The target is the nucleoside triphosphatase YtkD from Clostridium.

Target sequence: MKIKFYEKNIIENEKLLYAIVVSRYKNKWIFVKHKERNTWEIPAGHREIDEDINLTAKRELFEETGAKEFEILYMYDYSLEIDGKESYAALFFAEIYSLENLPDFEIGEVKEFKDIPKNLTYPSIQPKLFEKIKEELIGSINQIMSERL

Starting nanobody, numbered sequentially along the chain: QVQLVESGGGLVQPGGSLRLSCAASGFTLTFSPVPFVGWFRQAPGQGLEAVAAILTDDDKTYYADSVKGRFTISRDNSKNTLYLQMNSLRAEDTAVYYCAASLSGLAVLGRKPDYWGQGTLVTVSS

Structure prediction before any mutation:
Amino acid sequence: MKIKFYEKNIIENEKLLYAIVVSRYKNKWIFVKHKERNTWEIPAGHREIDEDINLTAKRELFEETGAKEFEILYMYDYSLEIDGKESYAALFFAEIYSLENLPDFEIGEVKEFKDIPKNLTYPSIQPKLFEKIKEELIGSINQIMSERL
Amino acid sequence: QVQLVESGGGLVQPGGSLRLSCAASGFTLTFSPVPFVGWFRQAPGQGLEAVAAILTDDDKTYYADSVKGRFTISRDNSKNTLYLQMNSLRAEDTAVYYCAASLSGLAVLGRKPDYWGQGTLVTVSS
Repeated sequence: MKIKFYEKNIIENEKLLYAIVVSRYKNKWIFVKHKERNTWEIPAGHREIDEDINLTAKRELFEETGAKEFEILYMYDYSLEIDGKESYAALFFAEIYSLENLPDFEIGEVKEFKDIPKNLTYPSIQPKLFEKIKEELIGSINQIMSERL
Repeated sequence: QVQLVESGGGLVQPGGSLRLSCAASGFTLTFSPVPFVGWFRQAPGQGLEAVAAILTDDDKTYYADSVKGRFTISRDNSKNTLYLQMNSLRAEDTAVYYCAASLSGLAVLGRKPDYWGQGTLVTVSS
């Protein structure tokens, strides 16, 4: 299994299978639990036919968390290679300002965590996606601390 | 309304100490979506430079190389106040000191604070 990151908008929209939305709410990270599973995952969902990936990210964030007011930023494209087969997705960061009740879809629970939970649905993939976003935030803070404004 | 108000500036001799305070209102340092609060300074004829910062979710602290070992950033959540303890002060620490915050991860990614106090003058003079 290999993950490769690209600058956003490098992969054609039609090739992007899903949007992954690493999300913050009240200074904590949001993870979701599928009704049929006992594991946590980053909010995510498949792109619909002819759907723009940015719309996929916004739609899935609402459907999976109930996020009502939020800001979202397209961060990276990435590829995932498993057994010689390559797939593509988009990685987003969201800051959520308010949540509604969880919509009645596939997700049974939404929870806030101080750090990535240990019991993950995709333990070899999602920690790398989560760390990529954290590294970008830390890198931006280091630049603030080292550069004159 | 988000507001940051600095106090504690003044005249001090080289080698002396001073403690700056920043009272926050319109958000709480404990339950805020603020990923970053900190101190910046501007010496005469120079741009703003970061002095110290604290991350709100894990209390990790950052310091400019020029102040490491001499300055300490801290916060008192019961008073919703950020502090900067400045020890072993030098003439080059003379500046207007600003309290500043980025209230979202998006503001951090934009690489500049959203909110600024009015500033407090620190003069280190022999």

All structures and binding outcomes described here are computed predictions, not measurements.

The first step puts arginine in place of Gly110, a CDR3 residue with no stable contact to the target. Predicted affinity increases, and this variant becomes the template, the design on which further replacements are made. Arg110 forms a salt bridge with target Glu71, the likely source of the gain.

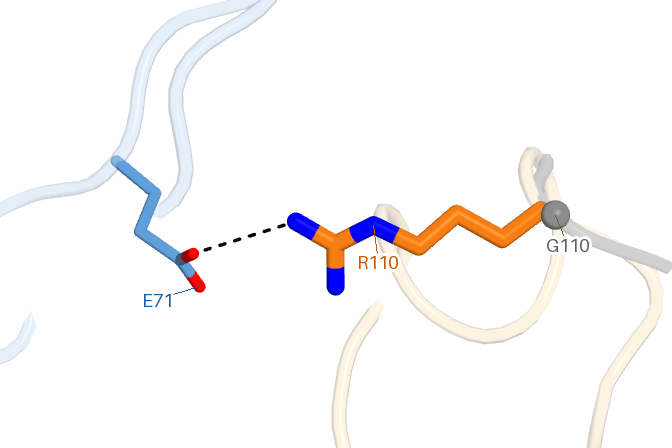
Arginine (orange) in place of Gly110 (gray), with target Glu71 (blue). In every panel, a dashed line is a polar contact in that particular model; the discussion ignores those that don't recur across predictions.

Next come glutamate in place of Ala53 in CDR2 and phenylalanine in place of Arg111 in CDR3. Ala53 grazes target Met145, while Arg111 lies against target Ser140, Gln143 and Ile144 and hydrogen-bonds to Gln143. Predicted binding is greatly reduced, and both are dropped. No reliable bound arrangement emerges, so neither replacement can be singled out.

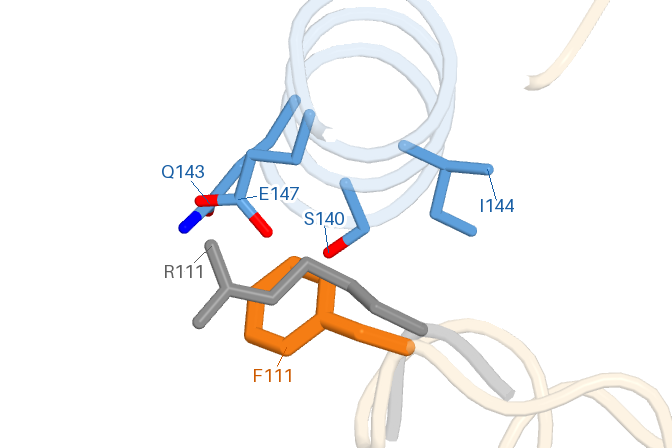
Phenylalanine in place of Arg111, with target Ser140, Gln143, Ile144 and Glu147.

In CDR1, tyrosine goes in place of Phe31, which only brushes target Asn27. The replacement is predicted to be neutral and is not kept. Tyr31 gains packing and a backbone hydrogen bond with Asn27, perhaps offset by a lost bond between binder Gly47 and target Arg148.

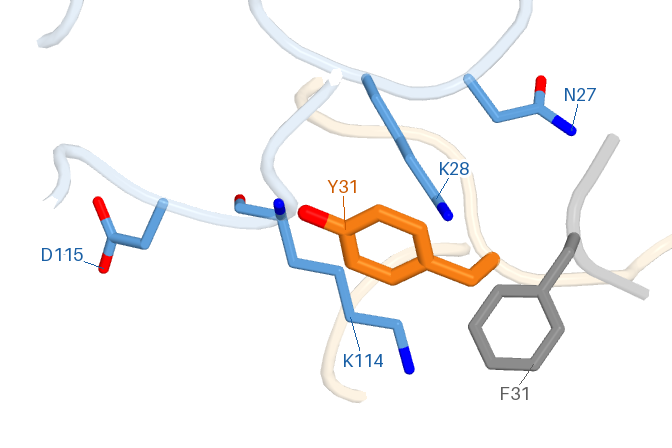
Tyrosine in place of Phe31, with target Asn27, Lys28, Lys114 and Asp115.

A double step in CDR3 puts leucine in place of Gly105 and asparagine in place of Leu109. Gly105 makes a backbone hydrogen bond to target Glu95, and Leu109 rests against target Met75, Phe93, Glu136 and Leu137. The modelled interface deteriorates, so the template stands. Leu105 keeps the bond and reaches target Arg24, Trp29, Phe93 and Leu137, but Asn109 retains only Leu137. Lost nonpolar contact at 109 is a plausible cause, though this step cannot separate the two.

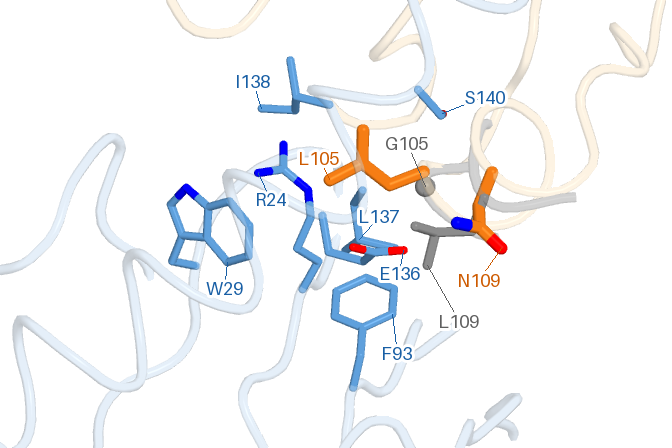
Leucine in place of Gly105 and asparagine in place of Leu109, with target Arg24, Trp29, Phe93 and Leu137.

Tyrosine is then tried in place of Arg111, the hydrogen-bond partner of target Gln143. This is expected to hurt, and arginine stays. The ring still covers target Ser140, Gln143 and Ile144 but makes no hydrogen bond, suggesting that packing alone is insufficient here.

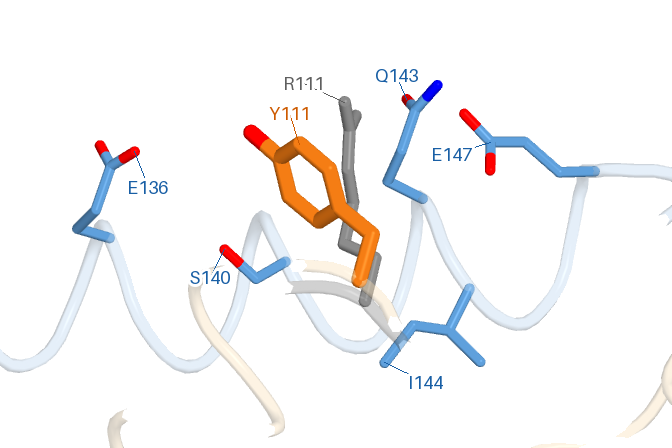
Tyrosine in place of Arg111, with target Ser140, Gln143 and Ile144.

Phenylalanine in place of Tyr62 removes a hydroxyl from a CDR2 ring that sits on target Ile141 and Met145. Predicted binding is essentially unchanged, and the template keeps tyrosine. Phe62 holds both contacts and adds target Ile138 and Asn142, while binder Asp57 gains a backbone hydrogen bond to target Lys114. The ring seems to matter more than its hydroxyl.

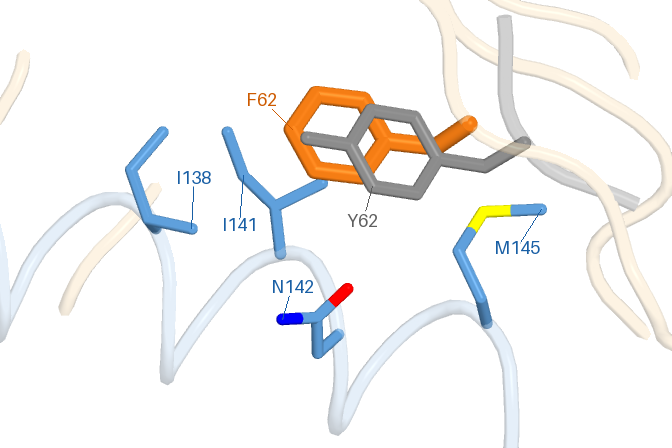
Phenylalanine in place of Tyr62, with target Ile138, Ile141, Asn142 and Met145.

The next step puts serine in place of Leu109, the CDR3 residue against target Met75, Phe93, Glu136 and Leu137. Predicted affinity decreases sharply, and leucine is retained. The complex is too uncertain to read contacts from, but a small polar side chain probably cannot cover this largely hydrophobic patch.

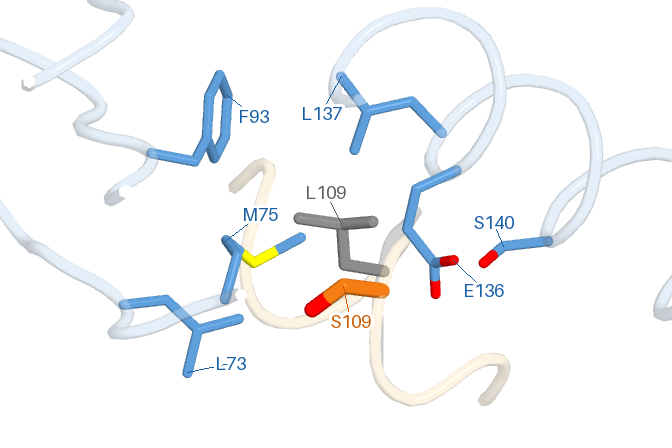
Serine in place of Leu109, with target Met75, Phe93, Glu136 and Leu137.

Glutamate in place of Ser104 alters a CDR3 residue that touches target Glu95. The replacement is predicted to be deleterious and is set aside. Glu104 keeps that contact and hydrogen-bonds to target Tyr97, but it also approaches target Glu71. Repulsion between like charges likely outweighs the new bond.

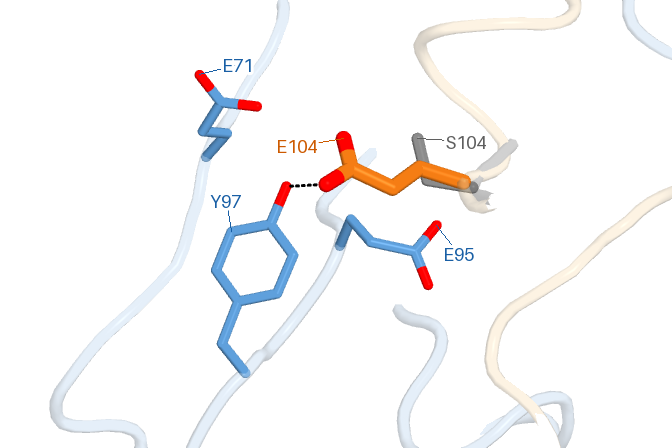
Glutamate in place of Ser104, with target Glu71, Glu95 and Tyr97.

Further along CDR3, lysine goes in place of Leu106, which contacts target Glu71, Leu73, Phe93 and Glu95. Predicted binding is reduced, and leucine stays. Lys106 touches only Glu71 and Leu73, and binder Arg110 loses its salt bridge. Binder Arg111 trades target Ile144 for polar contacts with Glu136 and Ser140. Despite the nearby acids, position 106 appears to suit a nonpolar side chain.

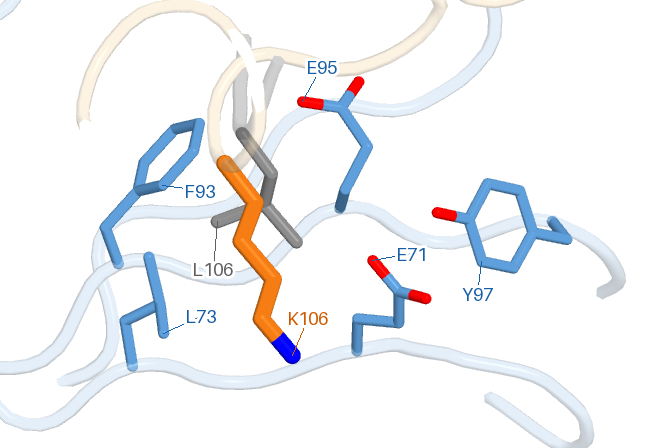
Lysine in place of Leu106, with target Glu71, Leu73, Phe93 and Glu95.

Aspartate in place of Leu106 presents the opposite charge to the same target residues. Predicted affinity decreases steeply, and the variant is discarded. It has no dependable docked structure; presumably the short carboxylate both forfeits hydrophobic contact and repels the target's glutamates.

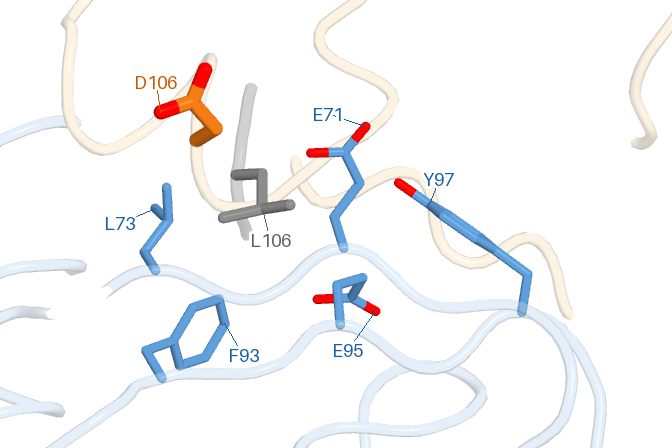
Aspartate in place of Leu106, with target Glu71, Leu73, Phe93 and Glu95.

Back in CDR1, proline is put in place of Phe31, with its marginal contact to target Asn27. The modelled interface improves, and Pro31 joins the template. Proline makes no lasting contact itself, but binder Ser32 and Pro35 now meet Asn27, and Pro33 gains a backbone hydrogen bond to target Arg24. Binder Leu106 loses target Phe93. The benefit is probably indirect, through the shape of the loop.

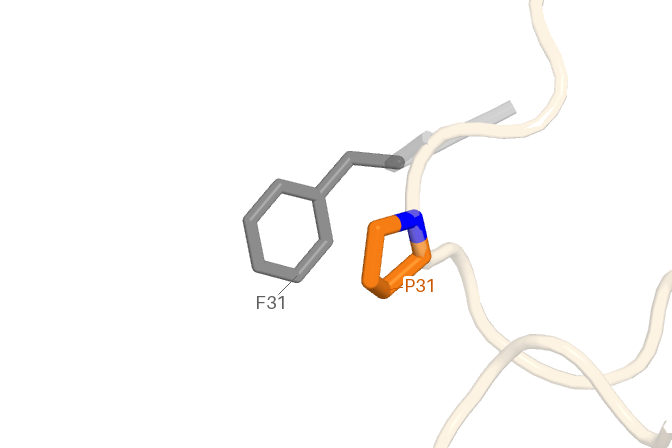
Proline in place of Phe31, with the earlier binder overlaid on the new pose and no target residue near enough to draw.

Proline in place of Gly105 changes the CDR3 residue whose backbone bonds to target Glu95. Predicted affinity decreases, so proline is not adopted. Pro105 touches target Arg24 and Phe93 but lacks that bond, and several CDR1 contacts with target Asn27 and Arg24 disappear. Its rigid backbone may shift the binder in a way that the new packing does not repay.

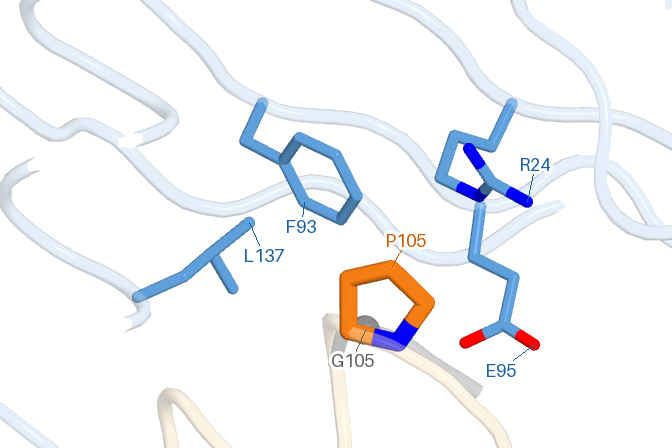
Proline in place of Gly105, with target Arg24, Phe93, Glu95 and Leu137.

Another step combines aspartate in place of Ser32 in CDR1 with phenylalanine in place of Pro113 in CDR3. Ser32 touches and hydrogen-bonds to target Asn27, whereas Pro113 has no consistent partner. The pair is predicted to be beneficial, and both are carried forward. Asp32 makes a backbone hydrogen bond to Asn27 and a salt bridge with target Lys114, and Phe113 settles against target Ile144 and Leu149. Binder Asp57 gains a salt bridge with target Arg24 as Pro33 loses its bond there. Either the charge pairing or the added hydrophobic cover could be responsible.

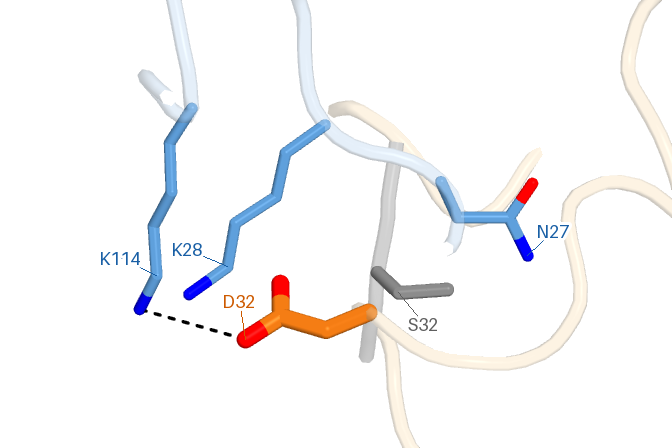
Aspartate in place of Ser32, with target Asn27, Lys28 and Lys114.

Leucine in place of Gly105, the backbone partner of target Glu95, is now tried alone. Predicted binding is improved, and Leu105 enters the template. It lies against target Arg24, Trp29 and Leu137, while binder Asp32 gains a hydrogen bond to target Asn27. Filling this space apparently outweighs losing backbone bonds to Glu95 and the contact of binder Phe113 with target Leu149. This points to Asn109 as the liability in the earlier pairing, although the template has since changed.

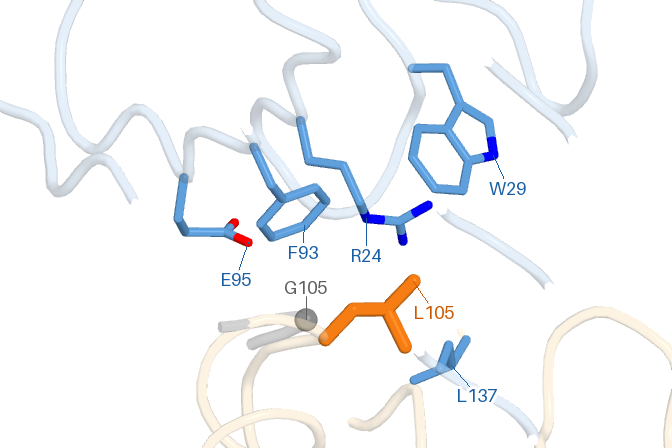
Leucine in place of Gly105, with target Arg24, Trp29, Phe93, Glu95 and Leu137.

Valine in place of Phe36 in CDR1 comes together with tyrosine in place of Ser104 in CDR3. The old residues touch target Ile141 and Glu95, respectively. Predicted affinity is about the same, and neither is kept. Val36 has no stable contact and binder Phe113 leaves target Ile144, but Tyr104 reaches target Tyr97 as well as Glu95. Gains and losses may cancel.

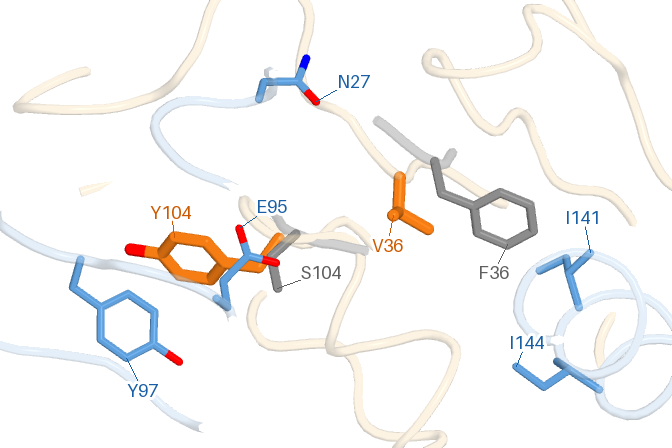
Valine in place of Phe36 and tyrosine in place of Ser104, with target Asn27, Glu95, Tyr97, Ile141 and Ile144.

In CDR2, glutamate goes in place of Asp57, the salt-bridge partner of target Arg24. The change is predicted to be neutral, and aspartate remains. Glu57 only skims target Arg24 and Trp29, which suggests that the bridge contributes little.

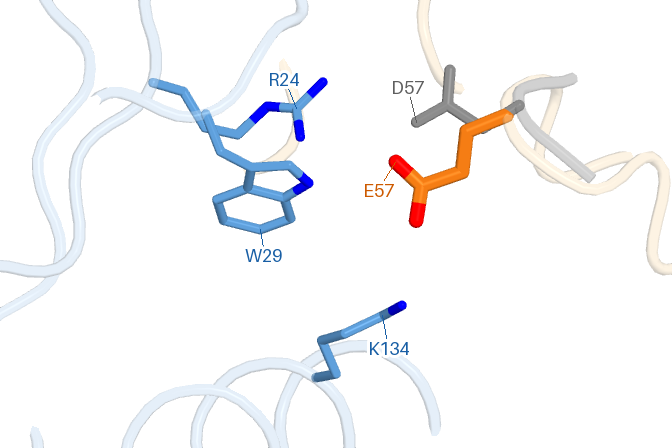
Glutamate in place of Asp57, with target Arg24, Trp29 and Lys134.

Arginine is put in place of Phe36, the CDR1 ring on target Ile141. This is expected to hurt substantially, and the template stands. Arg36 pairs with target Glu95 instead. Although binder Leu105 gains contacts, Asp32 and Pro35 lose interactions with target Asn27, and Phe113 loses target Ile144. Since valine was tolerated here, at least alongside Tyr104, the long charged side chain is a likelier cause than the missing ring alone.

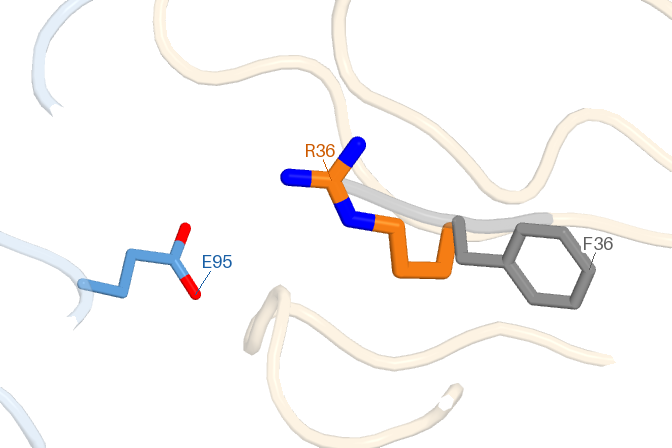
Arginine in place of Phe36, with target Glu95 and the earlier binder overlaid on the new pose.

The best design carries Pro31, Asp32, Leu105, Arg110 and Phe113. Its predicted binding is far better than that of the starting nanobody, and its interface is modelled with confidence.

Final sequence: QVQLVESGGGLVQPGGSLRLSCAASGFTLTPDPVPFVGWFRQAPGQGLEAVAAILTDDDKTYYADSVKGRFTISRDNSKNTLYLQMNSLRAEDTAVYYCAASLSLLAVLRRKFDYWGQGTLVTVSS

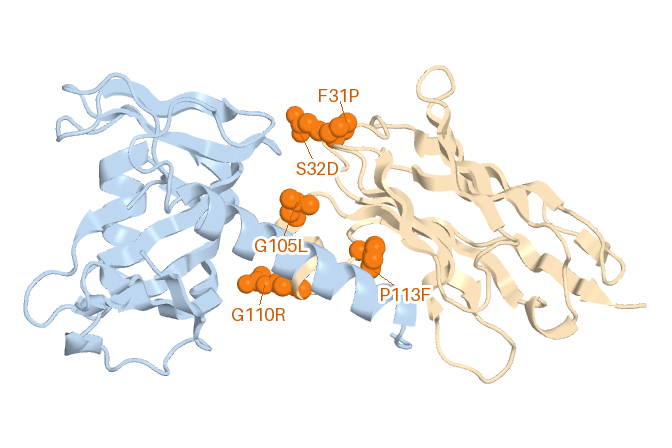
The whole final complex, with the target pale blue, the binder pale orange and side chains that differ from the start as orange spheres.

Against YtkD, the predictions favor a hydrophobic CDR3 core: Leu105 on target Trp29 and Leu137, Leu106 on Leu73 and Phe93, and Leu109 on Phe93 and Leu137. Binder rings at 36, 40, 62 and 113 cover the target helix bearing Ile141, Ile144 and Met145, with either tyrosine or phenylalanine serving at 62. Framework residues 47 to 49, never varied here, hold target Arg148 and Leu149.

Around that core, the predictions favor arginine at binder position 110 for target Glu71, arginine at 111 for target Gln143, and proline at 31, probably to shape CDR1. Asp32 and Phe113 are supported only as a pair. They disfavor either charge at 106, small polar residues at 109, glutamate at 104, proline at 105, an aromatic ring at 111 and arginine at 36. A new salt bridge or hydrogen bond appears most useful when it leaves the hydrophobic packing intact and keeps like charges apart.